# Fitting a nanobody to a polyketide cyclase

One glutamate, at the end of a run of acidic loop residues, meets the starting nanobody's CDR3 through both packing and hydrogen bonds. It belongs to our target, a polyketide cyclase from Eubacteriales. Every structure and binding effect here comes from prediction rather than measurement.

Target: MKKFEAQVSLMTGKSDKEIWDIWTDIANWTKWDDSTKVEIDGAFQVGSTIRCHTEGDDEPRCMTIVSVKENEEFTDQTVLPFGKITTSHIIKSFEGNIQVTHKIVAEMNDDMAAMFGTEIFPHIQSGIFEALNRLINL

Starting nanobody: DVQLQESGGGLVQAGGSLRLSCAASGSIDRILVVGWWRQAPGKEREFVARIFRGSTTDLADSVKGRFTISIDSAENTLALQMNRLKPEDTAVYYCFAAKFSEYWGQGTQVTVSS

Structure prediction before any mutation:
Amino acid sequence: MKKFEAQVSLMTGKSDKEIWDIWTDIANWTKWDDSTKVEIDGAFQVGSTIRCHTEGDDEPRCMTIVSVKENEEFTDQTVLPFGKITTSHIIKSFEGNIQVTHKIVAEMNDDMAAMFGTEIFPHIQSGIFEALNRLINL
Amino acid sequence: DVQLQESGGGLVQAGGSLRLSCAASGSIDRILVVGWWRQAPGKEREFVARIFRGSTTDLADSVKGRFTISIDSAENTLALQMNRLKPEDTAVYYCFAAKFSEYWGQGTQVTVSS
Repeated sequence: MKKFEAQVSLMTGKSDKEIWDIWTDIANWTKWDDSTKVEIDGAFQVGSTIRCHTEGDDEPRCMTIVSVKENEEFTDQTVLPFGKITTSHIIKSFEGNIQVTHKIVAEMNDDMAAMFGTEIFPHIQSGIFEALNRLINL
Repeated sequence: DVQLQESGGGLVQAGGSLRLSCAASGSIDRILVVGWWRQAPGKEREFVARIFRGSTTDLADSVKGRFTISIDSAENTLALQMNRLKPEDTAVYYCFAAKFSEYWGQGTQVTVSS
């Protein structure tokens, strides 16, 4: 099992509630995420599945919510045939300013790791900053 | 969803050759791994050959030097060239693809007579 990590943290003038509202407004993720359509199976809660559709892909990426702390954090996981991706979303307060963090941890089977690190993960690294930057400027 | 359809199986004498083909309904270029697995009677399905995105190949030790795996992107097909076939290669051969999900073909029978 090989591990790949990427994290971005940005400061914002938005409140924790405003960031939370953006994260939980699933249908409008397309305004900051590179998805063409995003849906959720039921309420924004542990156990619900978020489906992200991307241009050119035949199937959506399905993420399960595994942790929710309102106005503080939520975490999702994508189980793949050869690995798992965990995405954390965290709000912290610094003297009245809000820091928003998006963190990705990908764990890949050893036989998949070279391909993933070469062909996939670099795009995840660049995309995570661009998405969060768009999010805080909504 | 990706749908997979194998062809090219059949009966062949030991020492002979066969070429299996797998047609895919979705773009094979967007798949993380494509390959071939086989299942002989009374045995578990076993790995034969695969191609990872980026064109790195992996073959089972039992077929190295005899089998070659390739992709034809223009035809959106996966191929397995099988040379110097042995009775032990007798099995149902399944086309396999994976990205967010696993996809399997229905299989094609290869029978190698002594």

Numbering runs sequentially along each chain, not by an antibody scheme. Each round mutates the parent, the best nanobody so far.

## Round 1: R30K, F100L, S101N

Binder R30 forms a salt bridge with target D57, F100 lies against target E59, P60, R61 and L80, and S101 hydrogen-bonds to E59. Can similar side chains stand in?

Result: The variant is predicted to bind far worse, and the parent stays. No reliable pose emerges, and the mutations cannot be judged separately.

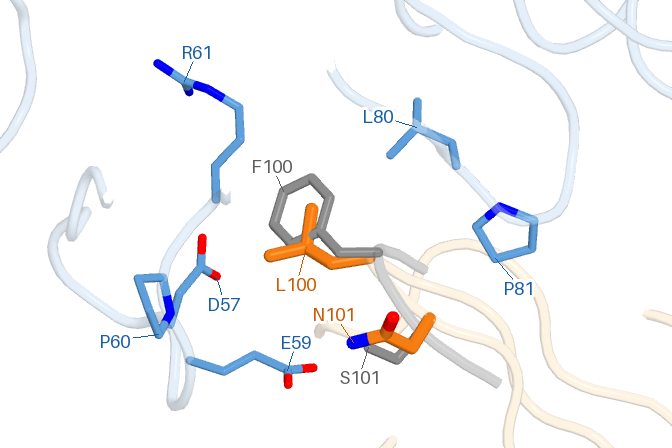
F100L and S101N near target E59, P60 and R61, with old side chains gray, new ones orange and target residues blue. These views use one predicted model apiece and draw its polar contacts as dashes; only those that persist from model to model count as bonds in the text.

## Round 2: F52Y, F100L, S101T

Binder F52, in CDR2, rests on the target's helical M112 and M115, while F100 and S101 hold target E59. How does F100L fare with these companions?

Result: The set is predicted to weaken binding greatly and is dropped. Its placement is uncertain, though losing the ring at 100 is a plausible cause shared with round 1.

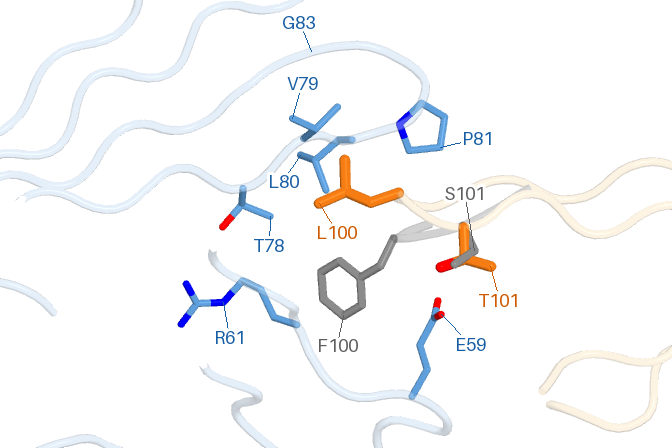
F100L and S101T, laid onto the parent's pose, near target E59, R61 and L80.

## Round 3: G26E, F52Y, F100W

Binder G26, in CDR1, grazes target D58, while F52 meets the methionines and F100 the E59 loop. What do an added acid and larger aromatics bring?

Result: This is a poorer predicted binder, so the parent remains. Without a dependable pose, repulsion from D58 and crowding by the rings are only guesses.

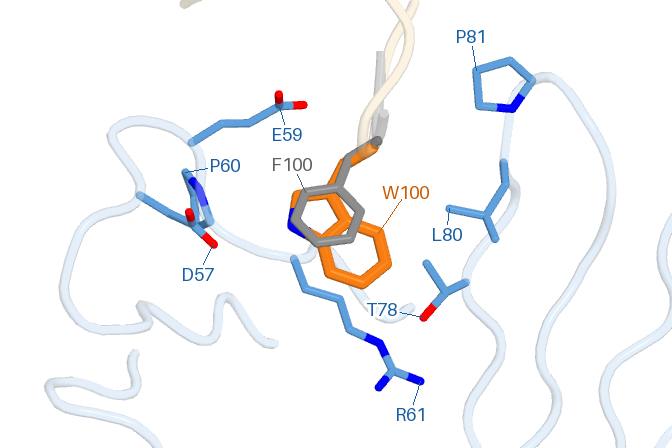
F100W beside target E59, P60, R61 and L80.

## Round 4: V33L, G54R, S101Y

Binder V33 has no steady contact, G54 brushes target E119, and S101 bonds to target E59. Is there room to enlarge all three?

Result: Together they are predicted to impair binding and are discarded. The modelled complex is too uncertain to show why.

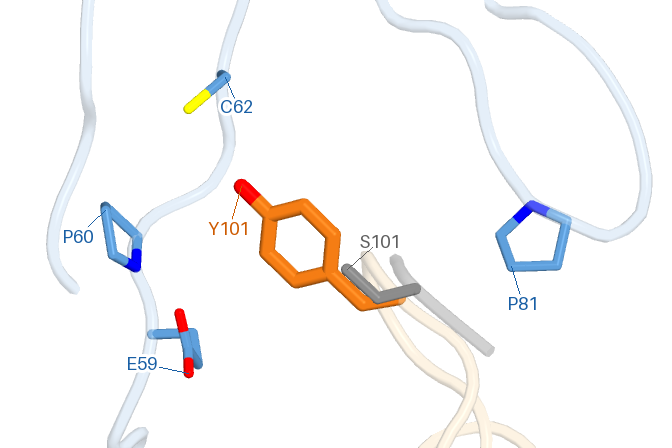
S101Y near target E59, P60 and P81.

## Round 5: F52I, F96H, F100S

Binder F52 and F100 cover the target's methionines and E59 loop respectively, whereas F96 makes no lasting contact. What happens when these phenylalanines go?

Result: The change is predicted to be strongly deleterious, and the parent stands. No pose is trustworthy, but lost aromatic packing is a reasonable suspicion.

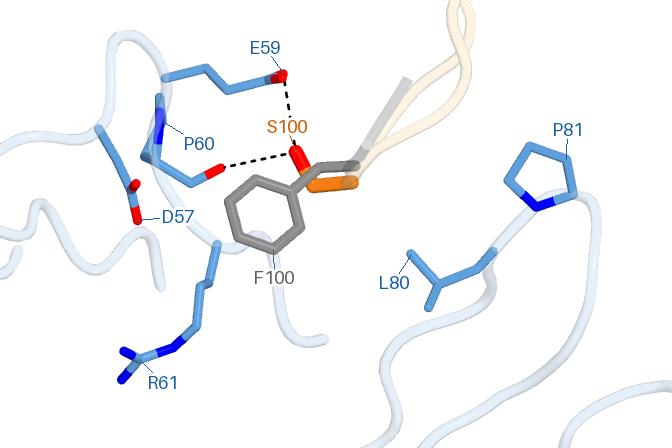
F100S beside target E59, P60, R61 and L80.

## Round 6: I28L, L32V, F100Y

Binder I28 has no steady partner, L32 touches target I120, and F100 spans target E59, P60, R61 and L80. What comes of reshaping CDR1 and adding a hydroxyl to the ring?

Result: The variant is predicted to bind better and becomes the parent. V32 meets target F82 and M115 as well as I120. Y100 keeps the backbone hydrogen bond to E59 and the packing, apart from L80, while L28 stays unengaged. Valine may seat CDR1 more snugly, although no mutation is isolated.

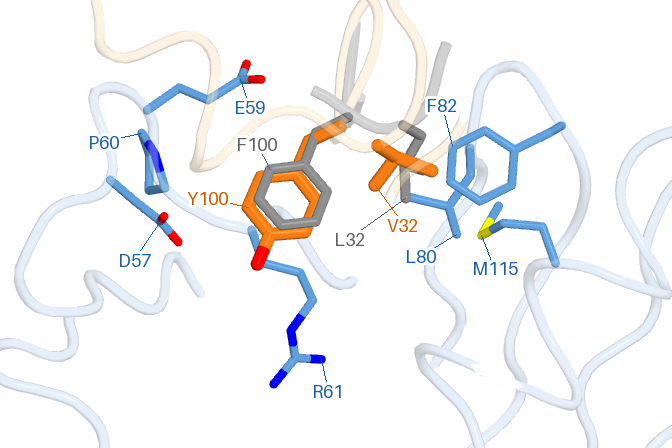
F100Y and L32V with target E59, R61, F82 and M115.

## Round 7: R30K, R50D, E102D

Binder R30 now hydrogen-bonds to the backbone of target E55, R50 pairs with target D111, and E102 leans on target P81. How does the interface take this reworking of charged residues?

Result: The mutations are predicted to impair binding severely and are rejected. No convincing pose appears, but D50 would plausibly turn attraction to D111 into repulsion.

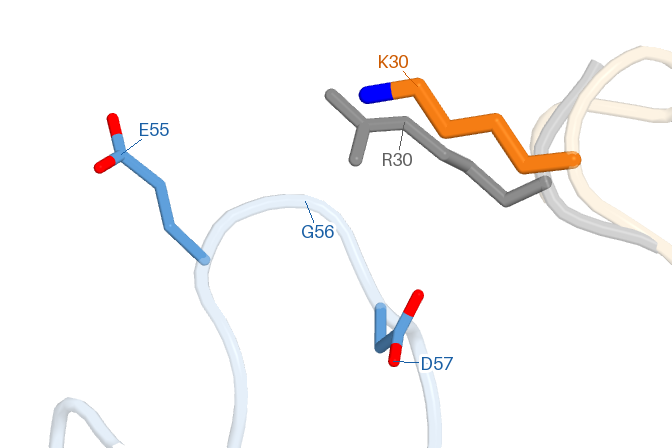
R30K, laid onto the parent's pose, near target E55, G56 and D57.

## Round 8: R53I

Binder R53, in CDR2, lies along target M115 and E119. Does a branched hydrocarbon suit this helical surface?

Result: R53I is predicted to weaken binding, so the parent stays. I53 only skims M115, although binder V32 gains target M112. Isoleucine probably fails to replace the packing that arginine supplies in this parent.

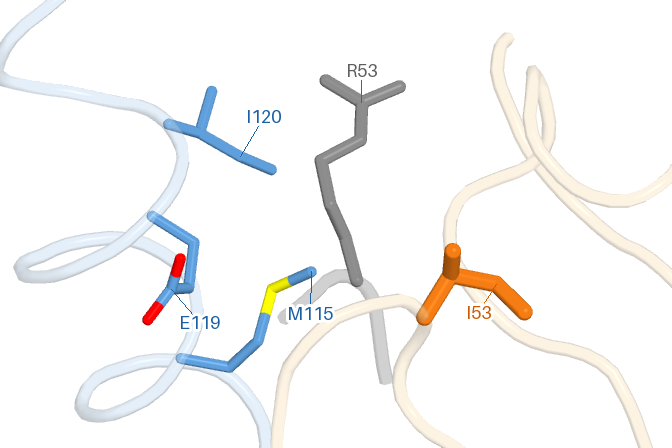
R53I beside target M115, E119 and I120.

## Round 9: I31K

Binder I31 sits in CDR1 with no steady target contact. Does a positive charge make a difference here?

Result: I31K is predicted to strengthen binding and is carried forward. K31 forms a salt bridge with target D58, the likely source of the gain, since it engages the acidic loop without sacrificing a contact.

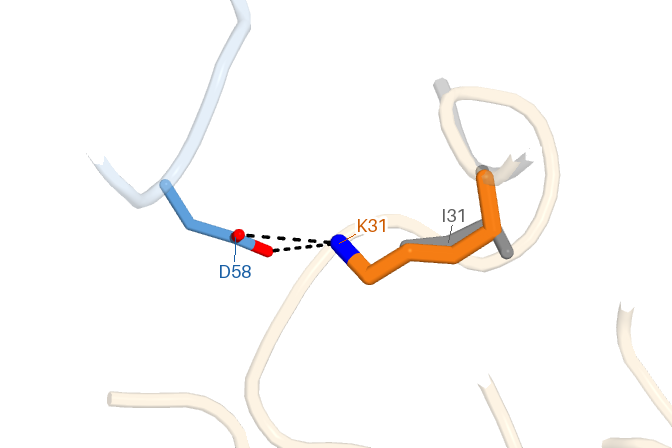
I31K next to target D58.

## Round 10: V33A, R53I, A98V

In this parent, binder V33 touches target M112, R53 only grazes target M115, E119 and I120, and A98 meets target P81. How does R53I fare in this company?

Result: The combination is a better predicted binder and takes over as parent. V98 reaches target F82 alongside P81, I53 settles on I120, and A33 loses its contact. Extra nonpolar packing may explain the gain, and an already loose R53 may cost little to replace, but the credit cannot be divided.

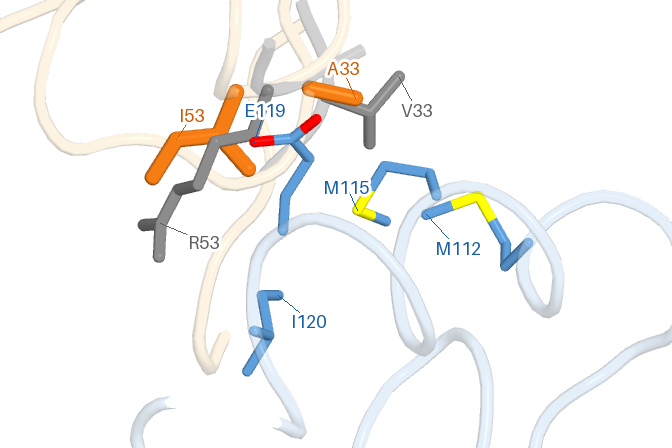
R53I and V33A near target M112, M115 and I120.

## Round 11: R50K

Binder R50, in CDR2, makes a salt bridge with target D111. Is keeping the charge enough?

Result: The swap is predicted to be deleterious, and R50 stays. K50 makes only glancing contact with target D111 and M112, suggesting that the bridge needs arginine's reach and broad guanidinium group.

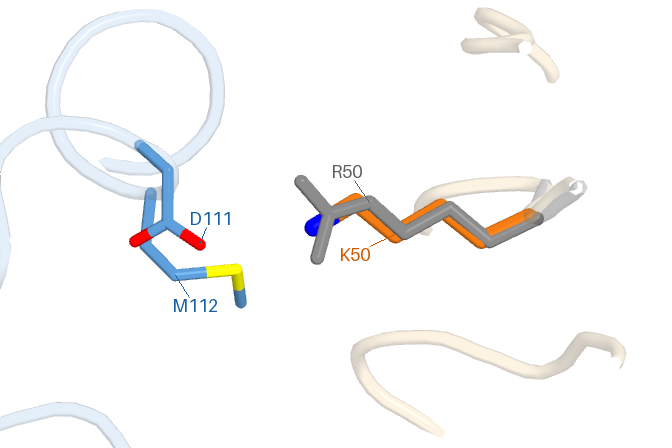
R50K beside target D111 and M112.

## Round 12: I53K, S55G, S101V

Binder I53 rests on target I120, S55 has no steady contact, and S101 hydrogen-bonds to target E59. What follows from adding charge and flexibility to CDR2 while removing a CDR3 hydroxyl?

Result: The set is predicted to improve binding and gives the new parent. K53 lies along target M115 and E119, V101 trades hydrogen bonds for packing on E59, and G55 remains free. Binder V2 and R50 gain packing on target D58 and D111 respectively, so the benefit may reflect a closer overall fit.

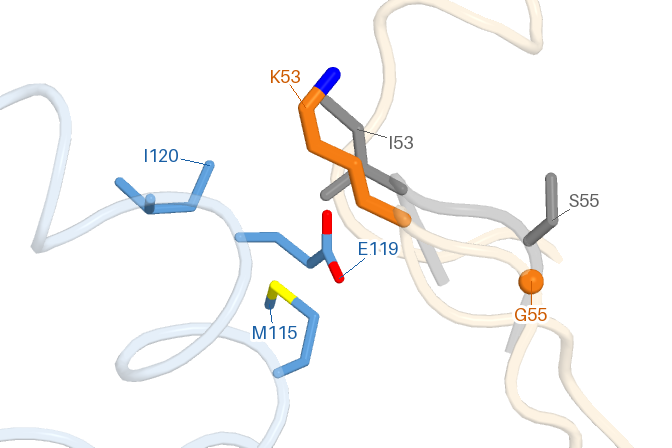
I53K and S55G near target M115, E119 and I120.

## Round 13: K53A

Binder K53 contacts target M115 and E119. What if only a methyl group remains?

Result: K53A is predicted to be neutral, and the parent keeps lysine. A53 still touches M115, which suggests that the charge and the E119 contact add little.

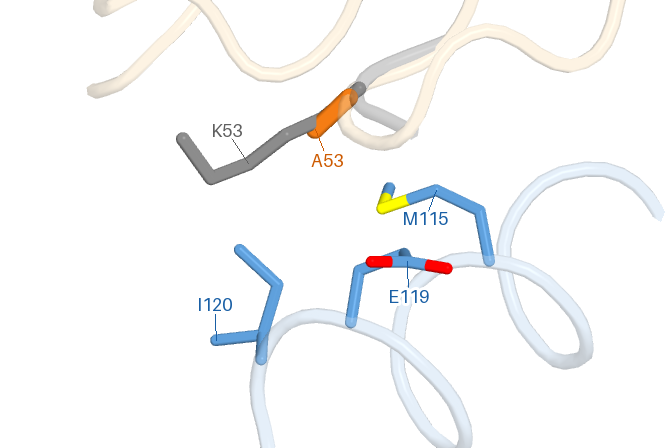
K53A beside target M115, E119 and I120.

## Round 14: R30H, V98S, Y100L

Binder R30 engages target E55, G56 and D57, V98 covers target P81 and F82, and Y100 spans target E59 to R61 and L80. Can histidine, serine and leucine fill these roles?

Result: This is a much poorer predicted binder and is set aside. Its pose is unresolved, though losing a salt bridge and nonpolar surface together could account for the drop.

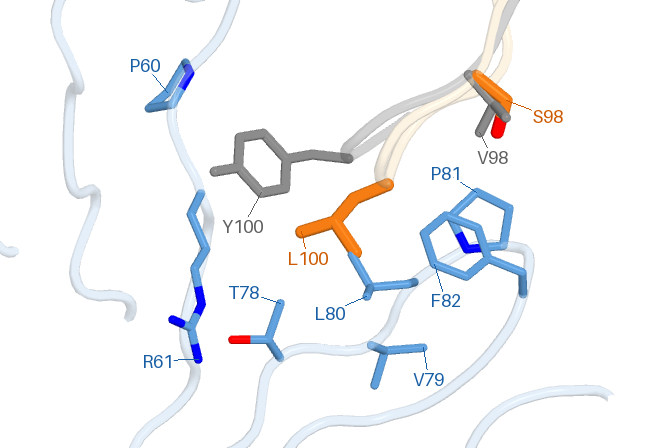
Y100L and V98S, laid onto the parent's pose, near target R61, L80, P81 and F82.

## Round 15: G26S, R30K, Y100F

Binder G26 brushes target D58, R30 bonds to the backbone of target E55 and G56 and pairs with D57, and Y100 holds target E59 by a backbone hydrogen bond. How do conservative swaps fare?

Result: The variant is predicted to bind worse, leaving the parent in place. S26 gains a hydrogen bond to D58, but K30 merely skims G56, and F100 keeps its packing without the backbone bond. Binder V2 and S27 lose their D58 contacts, and K99 its packing on D57. A looser hold on the acidic loop probably outweighs the new bond.

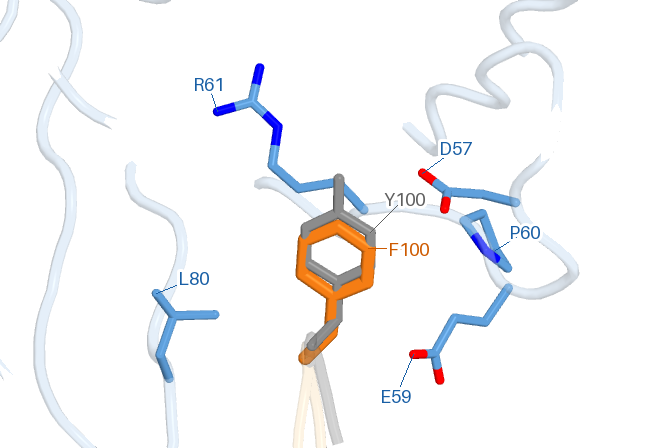
Y100F beside target E59, P60, R61 and L80.

## What does this target want?

The best design comes from round 12 and is predicted to bind far better than the start. It carries I28L, I31K, L32V, V33A, R53K, S55G, A98V, F100Y and S101V.

Final nanobody: DVQLQESGGGLVQAGGSLRLSCAASGSLDRKVAVGWWRQAPGKEREFVARIFKGGTTDLADSVKGRFTISIDSAENTLALQMNRLKPEDTAVYYCFAVKYVEYWGQGTQVTVSS

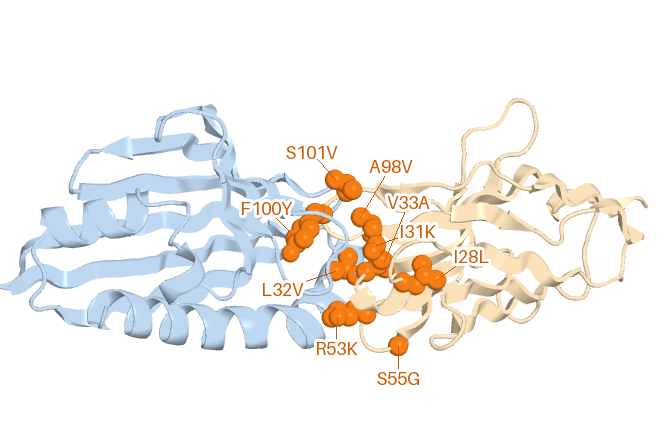
The final complex, with the target pale blue, the binder pale orange and side chains that differ from the start as orange spheres.

The predictions favor positive charges facing the target's acids: binder R30 and K99 at D57, K31 at D58, and R50 at D111. Single mutations support K31 and R50 directly. The favored packing, inferred from contacts and combined mutations, puts binder valines 32 and 98 against target F82, F52 over the methionines, and Y100 along the E59 loop, with V101 and Y103 also on E59. Binder position 53 accepts alanine about as well as lysine.

The predictions argue against replacing R50, even with lysine. Less directly, they also discourage replacing R30 or F52, or putting leucine, serine or tryptophan at position 100.